# Swapping side chains on a minibinder for a Streptomyces LuxR-type protein

The target was an HTH luxR-type domain-containing protein from Streptomyces.

Target sequence: MTTTTIAKVVLARRERQVLQGLATGNTLAQVALDLKIREGTANGYLKLAKNKLSGVSDTAAAVAAGYATEAIEPPPFLDPEALFLPREQRDLVPLIARGMAAAQMATELDRPVADIRADGRDLLLTLQARNRAHLITRAWQFRILTADQVTTWLR

Starting minibinder: SEEEVQKAADELYKPYNAIWNVLEARYNELVASGEDKEEAEKVKKKLKVLLALLVDISGPDLTLDEVKALKVKAEELYPIFTS

This is the structural model for those sequences.
Amino acid sequence: MTTTTIAKVVLARRERQVLQGLATGNTLAQVALDLKIREGTANGYLKLAKNKLSGVSDTAAAVAAGYATEAIEPPPFLDPEALFLPREQRDLVPLIARGMAAAQMATELDRPVADIRADGRDLLLTLQARNRAHLITRAWQFRILTADQVTTWLR
Amino acid sequence: SEEEVQKAADELYKPYNAIWNVLEARYNELVASGEDKEEAEKVKKKLKVLLALLVDISGPDLTLDEVKALKVKAEELYPIFTS
Repeated sequence: MTTTTIAKVVLARRERQVLQGLATGNTLAQVALDLKIREGTANGYLKLAKNKLSGVSDTAAAVAAGYATEAIEPPPFLDPEALFLPREQRDLVPLIARGMAAAQMATELDRPVADIRADGRDLLLTLQARNRAHLITRAWQFRILTADQVTTWLR
Repeated sequence: SEEEVQKAADELYKPYNAIWNVLEARYNELVASGEDKEEAEKVKKKLKVLLALLVDISGPDLTLDEVKALKVKAEELYPIFTS
């Protein structure tokens, strides 16, 4: 018996390198410097990666799709018991992974946008994430975000 | 303009992102070796302060005045990261 919910995605080498660098929380500028390419070239590889990952428009969504489709390799898992994540922060994780902006998340959760922005800042601090792309990686490592969840909206 | 604000925030972020990469690598080395737990804790505290700064610089809907204020704050904190 064989069941497949989503196909694996294979990125070109530079596309994978750029997306993996962003997934660690690094900036596109720093990734470009590390690869010894221009930032505009690195942005081009990011756009190609996004197209292959179901055409997502947001880098955080691309990282989530990248892990779910095995296009990039996540860092080692971390102990979920070592993390306390308030419900208000946890609820944002899947929406961020879908690429939703604060206004969209506010509508989805029926909450004031100012509260969503505050919870988003606190979520970054709780997960020790530098930015939204790194937040996805940290959430993956703590098993807060899983391939089963991501494949639900990639279909 | 929003483009001017985003460009200013990105330029502020770059040097402190570079410091993060250096401190994180040092922390990981200290943890892996197990050699100097006191130094590892000092580096961890630096990373905590730097994280809050980077998170604020990456925030949505910053104004140019807010980026300038963050630049002043970052400059005041700089000795902590490099000591």

Nothing was measured in a lab, and every structure and effect described here was a computer prediction.

## 1. Val55Tyr

The first swap put tyrosine in place of Val55, which sat in the binder's second helix against target Arg121, Leu124 and Leu125. The predicted effect was strongly negative, leaving the starting design as the running best. The variant could not be placed reliably on the target, perhaps because the ring was too large for the space valine had filled.

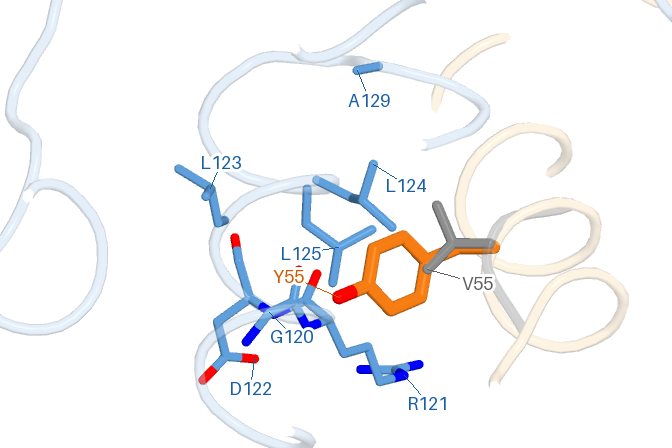
Val55Tyr laid onto the earlier design's pose, with the old side chain in gray, the new one in orange and target residues, including Arg121, Leu124 and Leu125, in blue. Each close-up shows one of several predicted models, with close polar atoms joined by dashes; the discussion ignores those that don't recur across predictions.

## 2. Asn17His

Asn17, in the binder's first helix, hydrogen-bonded to target Asn26 and Arg130 and leaned on Thr27. With histidine there, the modelled interaction got much weaker. The ring touched those same residues and bonded to Arg130 and the target's Gly25 backbone, but binder Asn21 lost its bonds to Asn26 and Arg130. The extra bulk may have upset a closely fitted polar network.

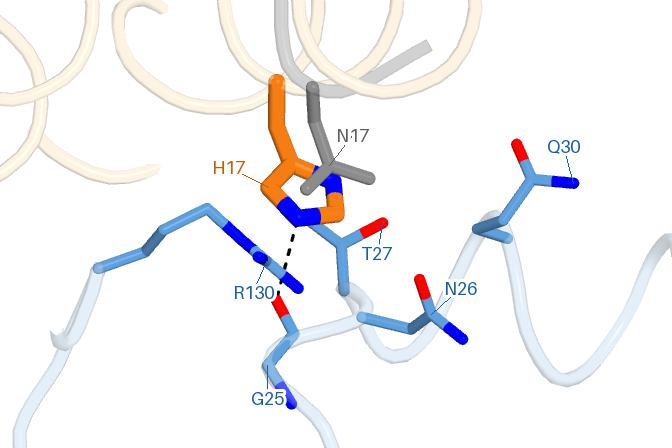
Asn17His beside target Gly25, Asn26, Thr27 and Arg130.

## 3. Lys14Val

Valine replaced the binder's Lys14, a first-helix residue resting on target Ala29. The predicted effect was positive, and this variant became the running best.

Val14 only grazed target Thr27, Ala29 and Gln30. Nearby, binder Tyr13 moved its hydrogen bond from the backbone of target Arg130 to that of Gly25, while binder Asn17 left Thr27 and Asn21 lost its bond to Arg130. Since valine touched so little, the benefit may have come from removing a long, charged side chain.

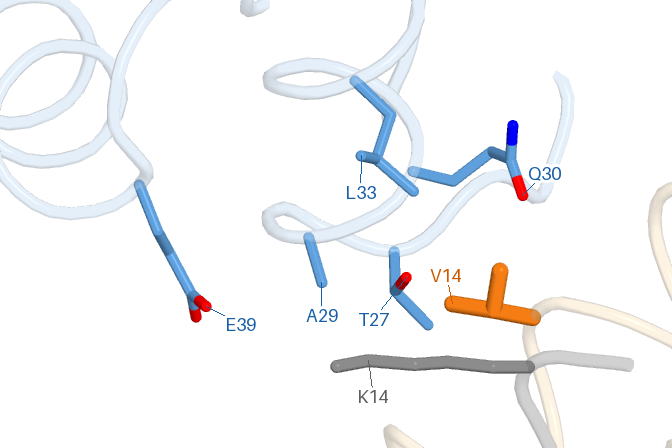
Lys14Val with target Thr27, Ala29 and Gln30.

## 4. Tyr13Trp

The binder's Tyr13, also in the first helix, now lay against target Thr27 and hydrogen-bonded to Asn131 and the Gly25 backbone. Swapping it for tryptophan made the modelled interaction far weaker than in the running best. The larger ring touched target Thr27 and Arg130 but made neither bond, suggesting that more aromatic surface could not replace tyrosine's hydroxyl.

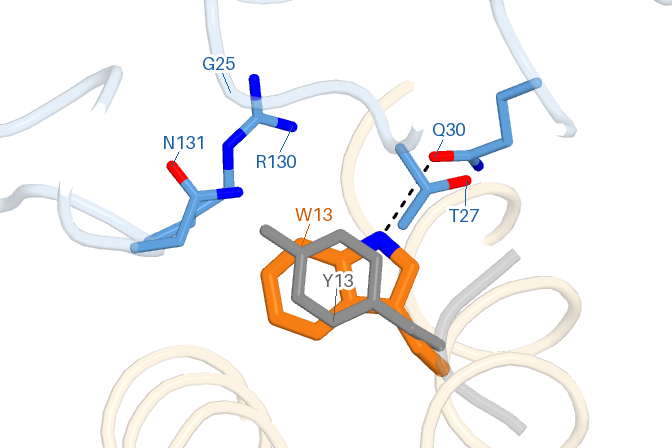
Tyr13Trp among target Gly25, Thr27, Arg130 and Asn131.

## 5. Tyr13Met

Next, methionine replaced the same tyrosine between target Gly25, Thr27 and Asn131. The result was a large negative predicted effect. Met13 kept only the Thr27 contact. Binder Asn17 also lost its bond to target Asn26, and binder Ser58 came away from Asn131, although Asn21 regained its bond to target Arg130. A flexible, nonpolar chain probably could not hold this polar patch in order.

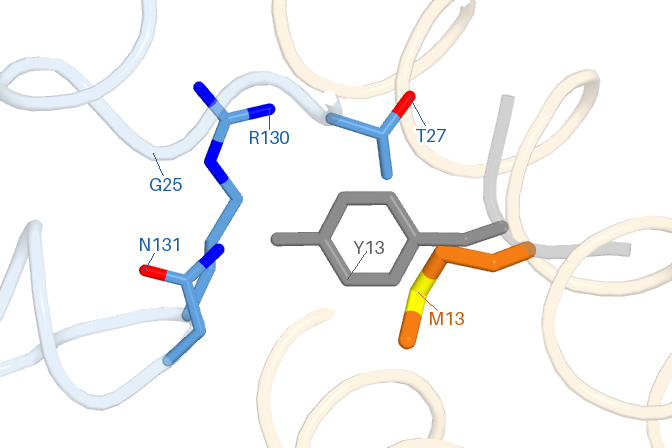
Tyr13Met with target Gly25, Thr27, Arg130 and Asn131.

## 6. Val55Ala

Binder Val55, nestled against target Leu124 and Leu125 in the running best, was trimmed to alanine. The modelled interaction weakened sharply, and no trustworthy arrangement of the complex emerged. Taken with the tyrosine variant, this suggested a tight size requirement, with alanine too small to cover the leucines.

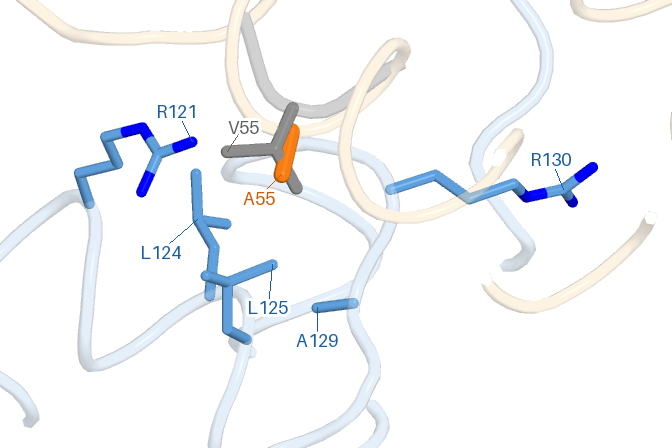
Val55Ala facing target Arg121, Leu124 and Leu125.

## 7. Tyr13Phe

Phenylalanine removed just the hydroxyl from binder Tyr13, which had touched target Thr27 and bonded to Gly25 and Asn131. The predicted effect was heavily negative. The binder's placement became too uncertain to read contacts from, but so small a chemical change pointed to the hydroxyl as a key part of this side chain.

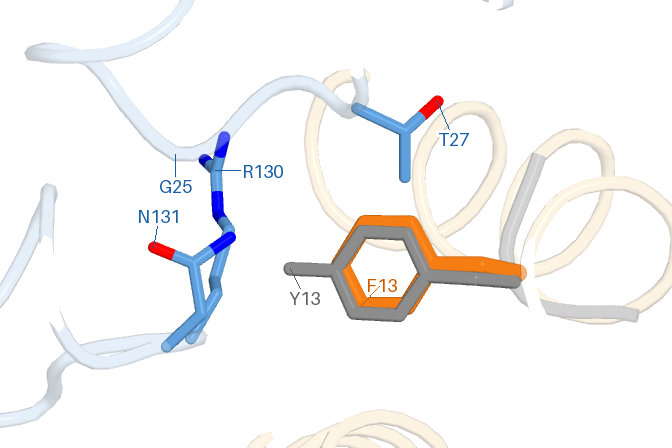
Tyr13Phe near target Gly25, Thr27 and Asn131.

## 8. Asn17Ser

The binder's Asn17, bridging target Asn26 and Arg130 through hydrogen bonds, was shortened to serine. The modelled interaction got weaker. Ser17 made only a backbone hydrogen bond with Arg130, and binder Asn21 recovered its own bond to that arginine. Serine was probably too short to span the gap, where histidine had seemed too bulky.

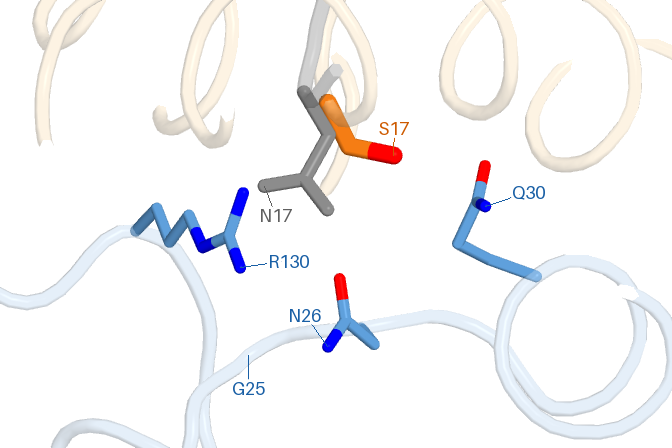
Asn17Ser alongside target Asn26 and Arg130.

## 9. Ser58Arg

Ser58, in the binder's second helix, hydrogen-bonded to the backbone of target Arg130 and touched Asn131. Arginine in its place had a strongly negative predicted effect. It merely brushed target Thr27 and Arg130, and binder Tyr13 lost its bond to Asn131, though binder Asn21 gained one to Arg130. A long, positive side chain likely fitted poorly so close to the target's backbone and its own arginine.

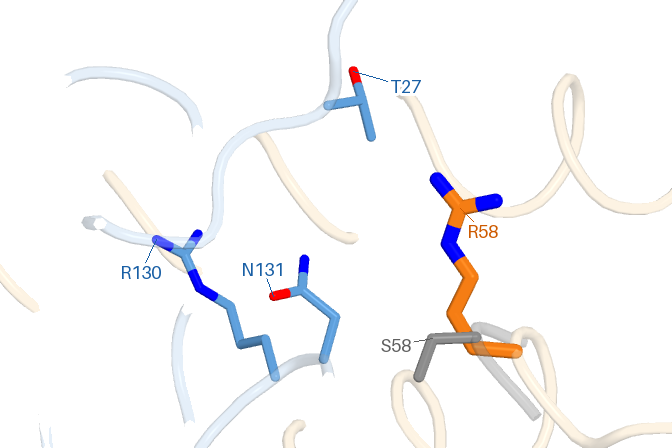
Ser58Arg next to target Thr27, Arg130 and Asn131.

## 10. Leu51Phe

Phenylalanine took over from Leu51, a second-helix binder residue lying against target Leu125, Gln128 and Arg130. The modelled interaction became much weaker.

The ring kept those neighbors and added target Ala129. Other contacts appeared elsewhere, but binder Asn17 lost its hydrogen bond to Arg130, and binder Asp61 traded its salt bridge with target Arg117 for a backbone hydrogen bond. The bigger side chain may have nudged the whole binder out of its preferred fit.

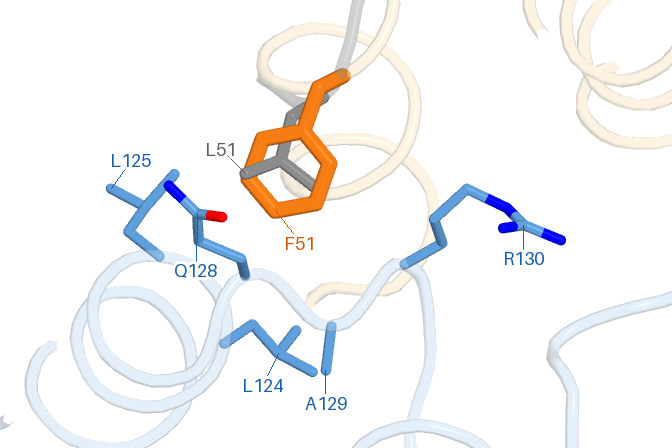
Leu51Phe against target Leu125, Gln128, Ala129 and Arg130.

## 11. Tyr13His

Histidine brought a polar ring to binder position 13, where tyrosine contacted target Gly25, Thr27 and Asn131. The predicted effect was negative by a wide margin. His13 retained only the contact with Thr27, while binder Asn21 picked up a bond to target Arg130. Histidine can form hydrogen bonds, but it presumably could not reach as far as tyrosine's hydroxyl.

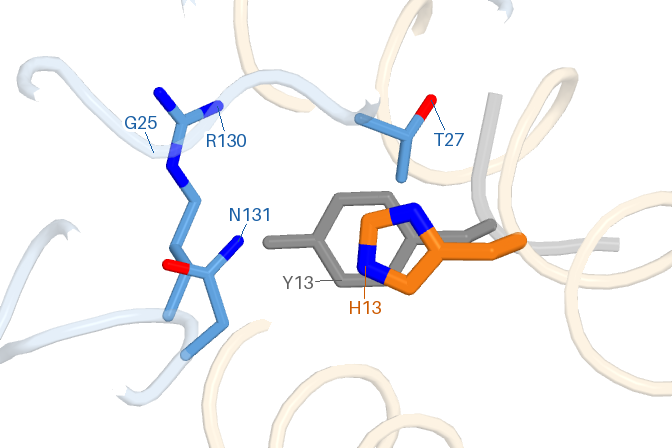
Tyr13His amid target Gly25, Thr27, Arg130 and Asn131.

## 12. Trp20Glu

Trp20, in the binder's first helix, rested on target Arg130 and was swapped for glutamate. This greatly weakened the modelled interaction and left no dependable pose. Although glutamate can pair with arginine, its charge apparently did not make up for the broad ring, a surface that arginine often lies against.

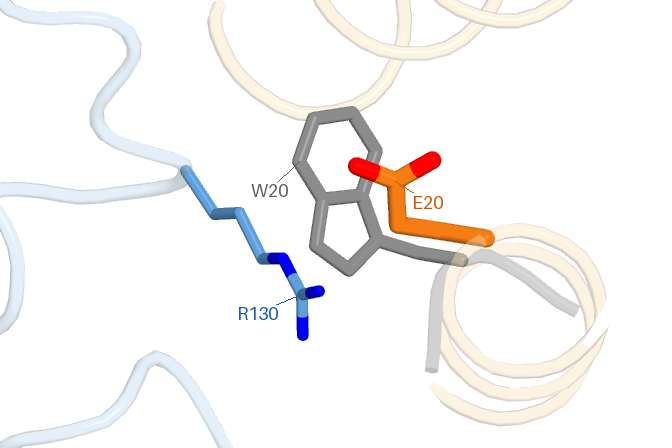
Trp20Glu with target Arg130.

## 13. Val14Phe

The binder's Val14, in only light contact with target Thr27, Ala29 and Gln30, was enlarged to phenylalanine. The modelled interaction got stronger, making this the running best. Phe14 settled onto Ala29 and Gln30, and binder Val55 regained contact with target Arg121. The ring seemed to supply the reach that valine lacked without bringing back lysine's charge.

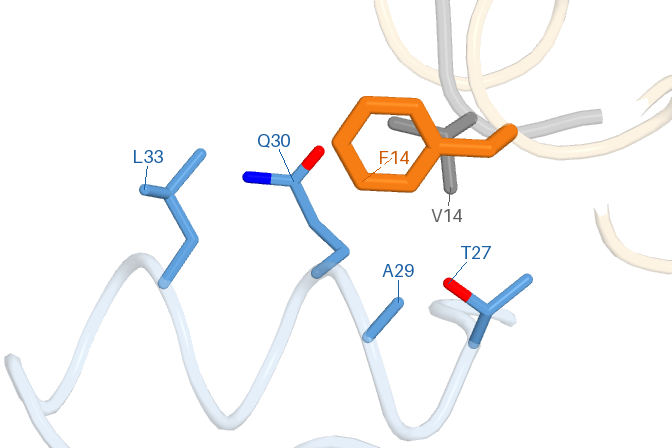
Val14Phe beside target Thr27, Ala29, Gln30 and Leu33.

## 14. Trp20Ser

Serine replaced binder Trp20, removing the ring that lay on target Arg130. The predicted effect was large and negative. Ser20 hardly reached the arginine, which instead gained a hydrogen bond from binder Asn21 and a salt bridge from binder Glu24. As with glutamate at position 20, polar partners appeared to be a poor substitute for aromatic packing.

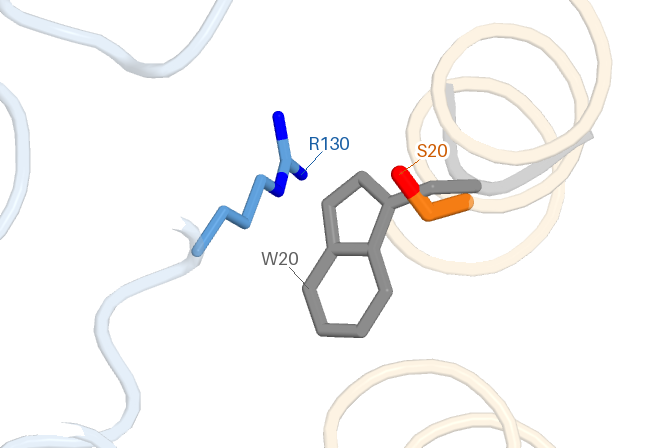
Trp20Ser opposite target Arg130.

## 15. Asp61Ser

Asp61, in the loop after the binder's second helix, touched target Arg117 and formed a salt bridge with it. Changing it to serine weakened the modelled interaction. Ser61 still touched Arg117 but had no charge to pair with it, which was the likely cost.

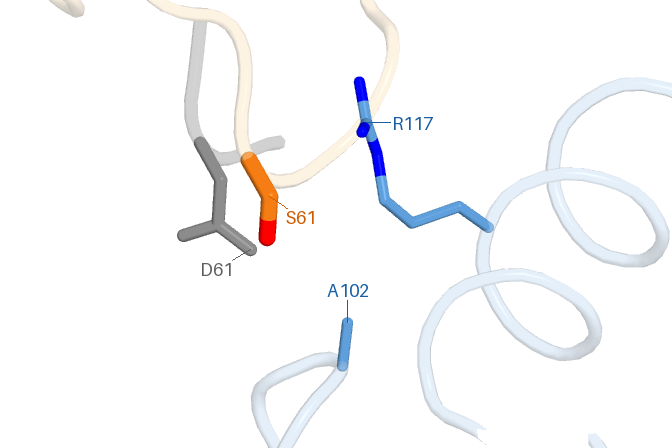
Asp61Ser near target Ala102 and Arg117.

## 16. Asp56Gly

Glycine replaced Asp56, whose side chain formed a salt bridge from the binder's second helix to target Arg121. A steeply negative predicted effect followed, with no reliable placement of the binder. The swap both removed a charge pair and put a very flexible residue into a helix, and either could have been responsible.

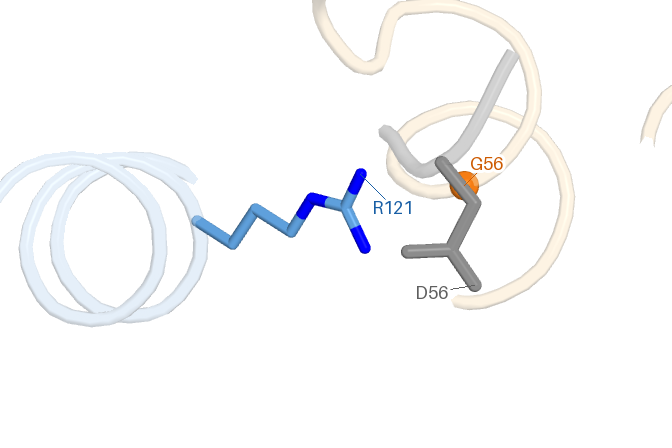
Asp56Gly across from target Arg121.

## 17. Pro60Phe

The binder's loop residue Pro60, which only skimmed target Arg117, became phenylalanine. The predicted effect was positive, and the swap was carried forward in the new running best.

Phe60 tucked against target Ile96, Met105, Gly120 and Arg132 and made a backbone hydrogen bond with Arg117. Binder Tyr13 added packing against target Arg130 and Asn131, and binder Phe14 reached Leu33. In exchange, binder Leu51 left target Leu125, and binder Asp61 lost its contact and salt bridge with Arg117. Covering a largely nonpolar patch that proline had not reached probably outweighed those losses.

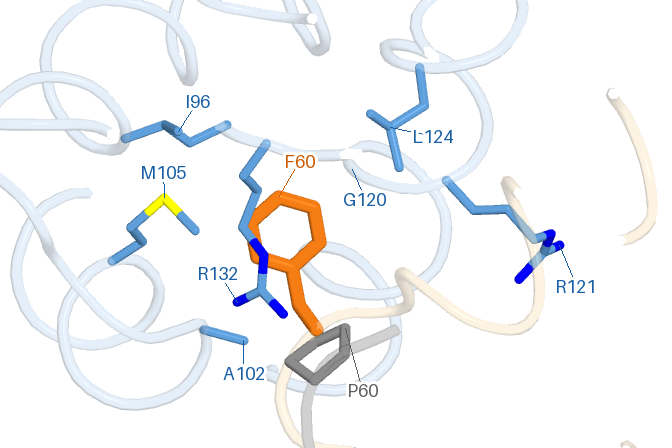
Pro60Phe with target Ile96, Met105, Gly120 and Arg132.

## 18. Glu66Phe

In the running best, target Arg117 formed a salt bridge with Glu66 in the binder's third helix. With phenylalanine at position 66, the modelled interaction got weaker. The ring found no lasting contact, and binder Asp61 lost its hold on target Ala102 and Ala103, including hydrogen bonds to their backbone. The salt bridge may have helped to position the neighboring loop.

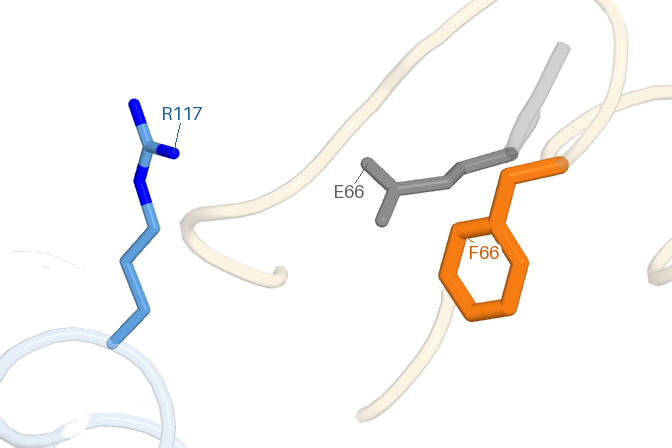
Glu66Phe and target Arg117.

## 19. Ser58Thr

Threonine added a methyl group to binder Ser58, which bonded to the backbone of target Arg130 and touched Asn131. The predicted effect was essentially neutral, so the running best kept serine. Thr58 preserved both contacts and also reached target Leu124, while binder Phe60 gained packing against Arg117 and Leu124. Keeping the hydroxyl probably made the swap tolerable, but the contacts did not explain why the added packing brought no gain.

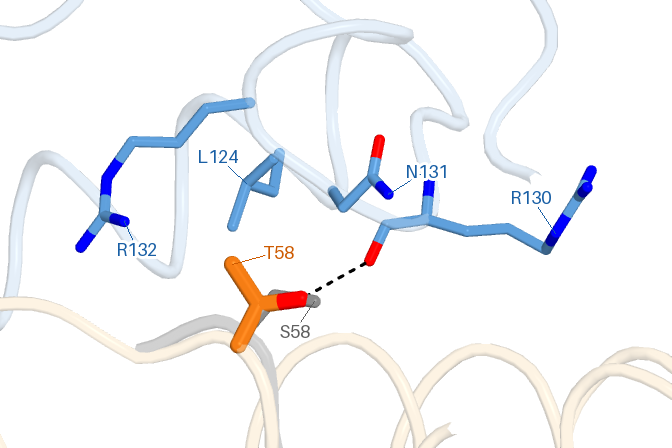
Ser58Thr among target Leu124, Arg130 and Asn131.

## The final design and what the target wants

The best design overall was variant 17. It differed from the start by Lys14Phe, reached through valine, and Pro60Phe. Its modelled interaction was far stronger than the starting design's, and its interface was predicted with confidence.

Final sequence: SEEEVQKAADELYFPYNAIWNVLEARYNELVASGEDKEEAEKVKKKLKVLLALLVDISGFDLTLDEVKALKVKAEELYPIFTS

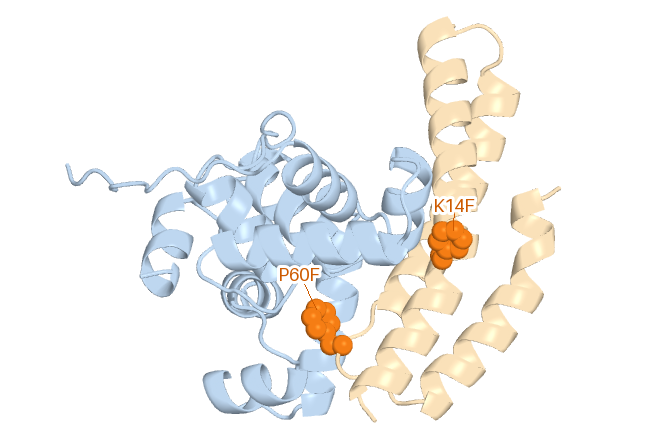
The whole final complex, with the target in pale blue, the binder in pale orange and the changed side chains, Phe14 and Phe60, as orange spheres.

The predictions favored a binder that surrounded target Arg130 and hydrogen-bonded to the loops around it. Binder Trp20, Leu51 and the untested Leu54 packed against that arginine, with a broad aromatic ring preferred at position 20. Binder position 13 called for tyrosine, whose hydroxyl could reach target Gly25 and Asn131, and position 17 for asparagine, bridging target Asn26 and Arg130. At binder position 58, a small hydroxyl-bearing side chain served, whether serine or threonine.

Around that center, the predictions favored a compact valine at binder position 55, against target Leu124 and Leu125. They also favored acidic binder residues: Asp56, which had paired with target Arg121 when it was tested; Glu66, opposite Arg117; and Asp61, which first paired with Arg117 and ended up bonded to the backbone of target Ala102 and Ala103. The predicted gains came at lightly engaged binder positions, where phenylalanine could reach more surface: target Ala29, Gln30 and Leu33 from position 14, and the patch around Ile96 and Met105 from position 60.

The predictions argued against adding much bulk at the closely fitted binder positions 17, 51, 55 and 58, shrinking Asn17 or Val55, replacing Tyr13, trading Trp20 for a smaller polar residue, or removing the acids that faced the target's arginines.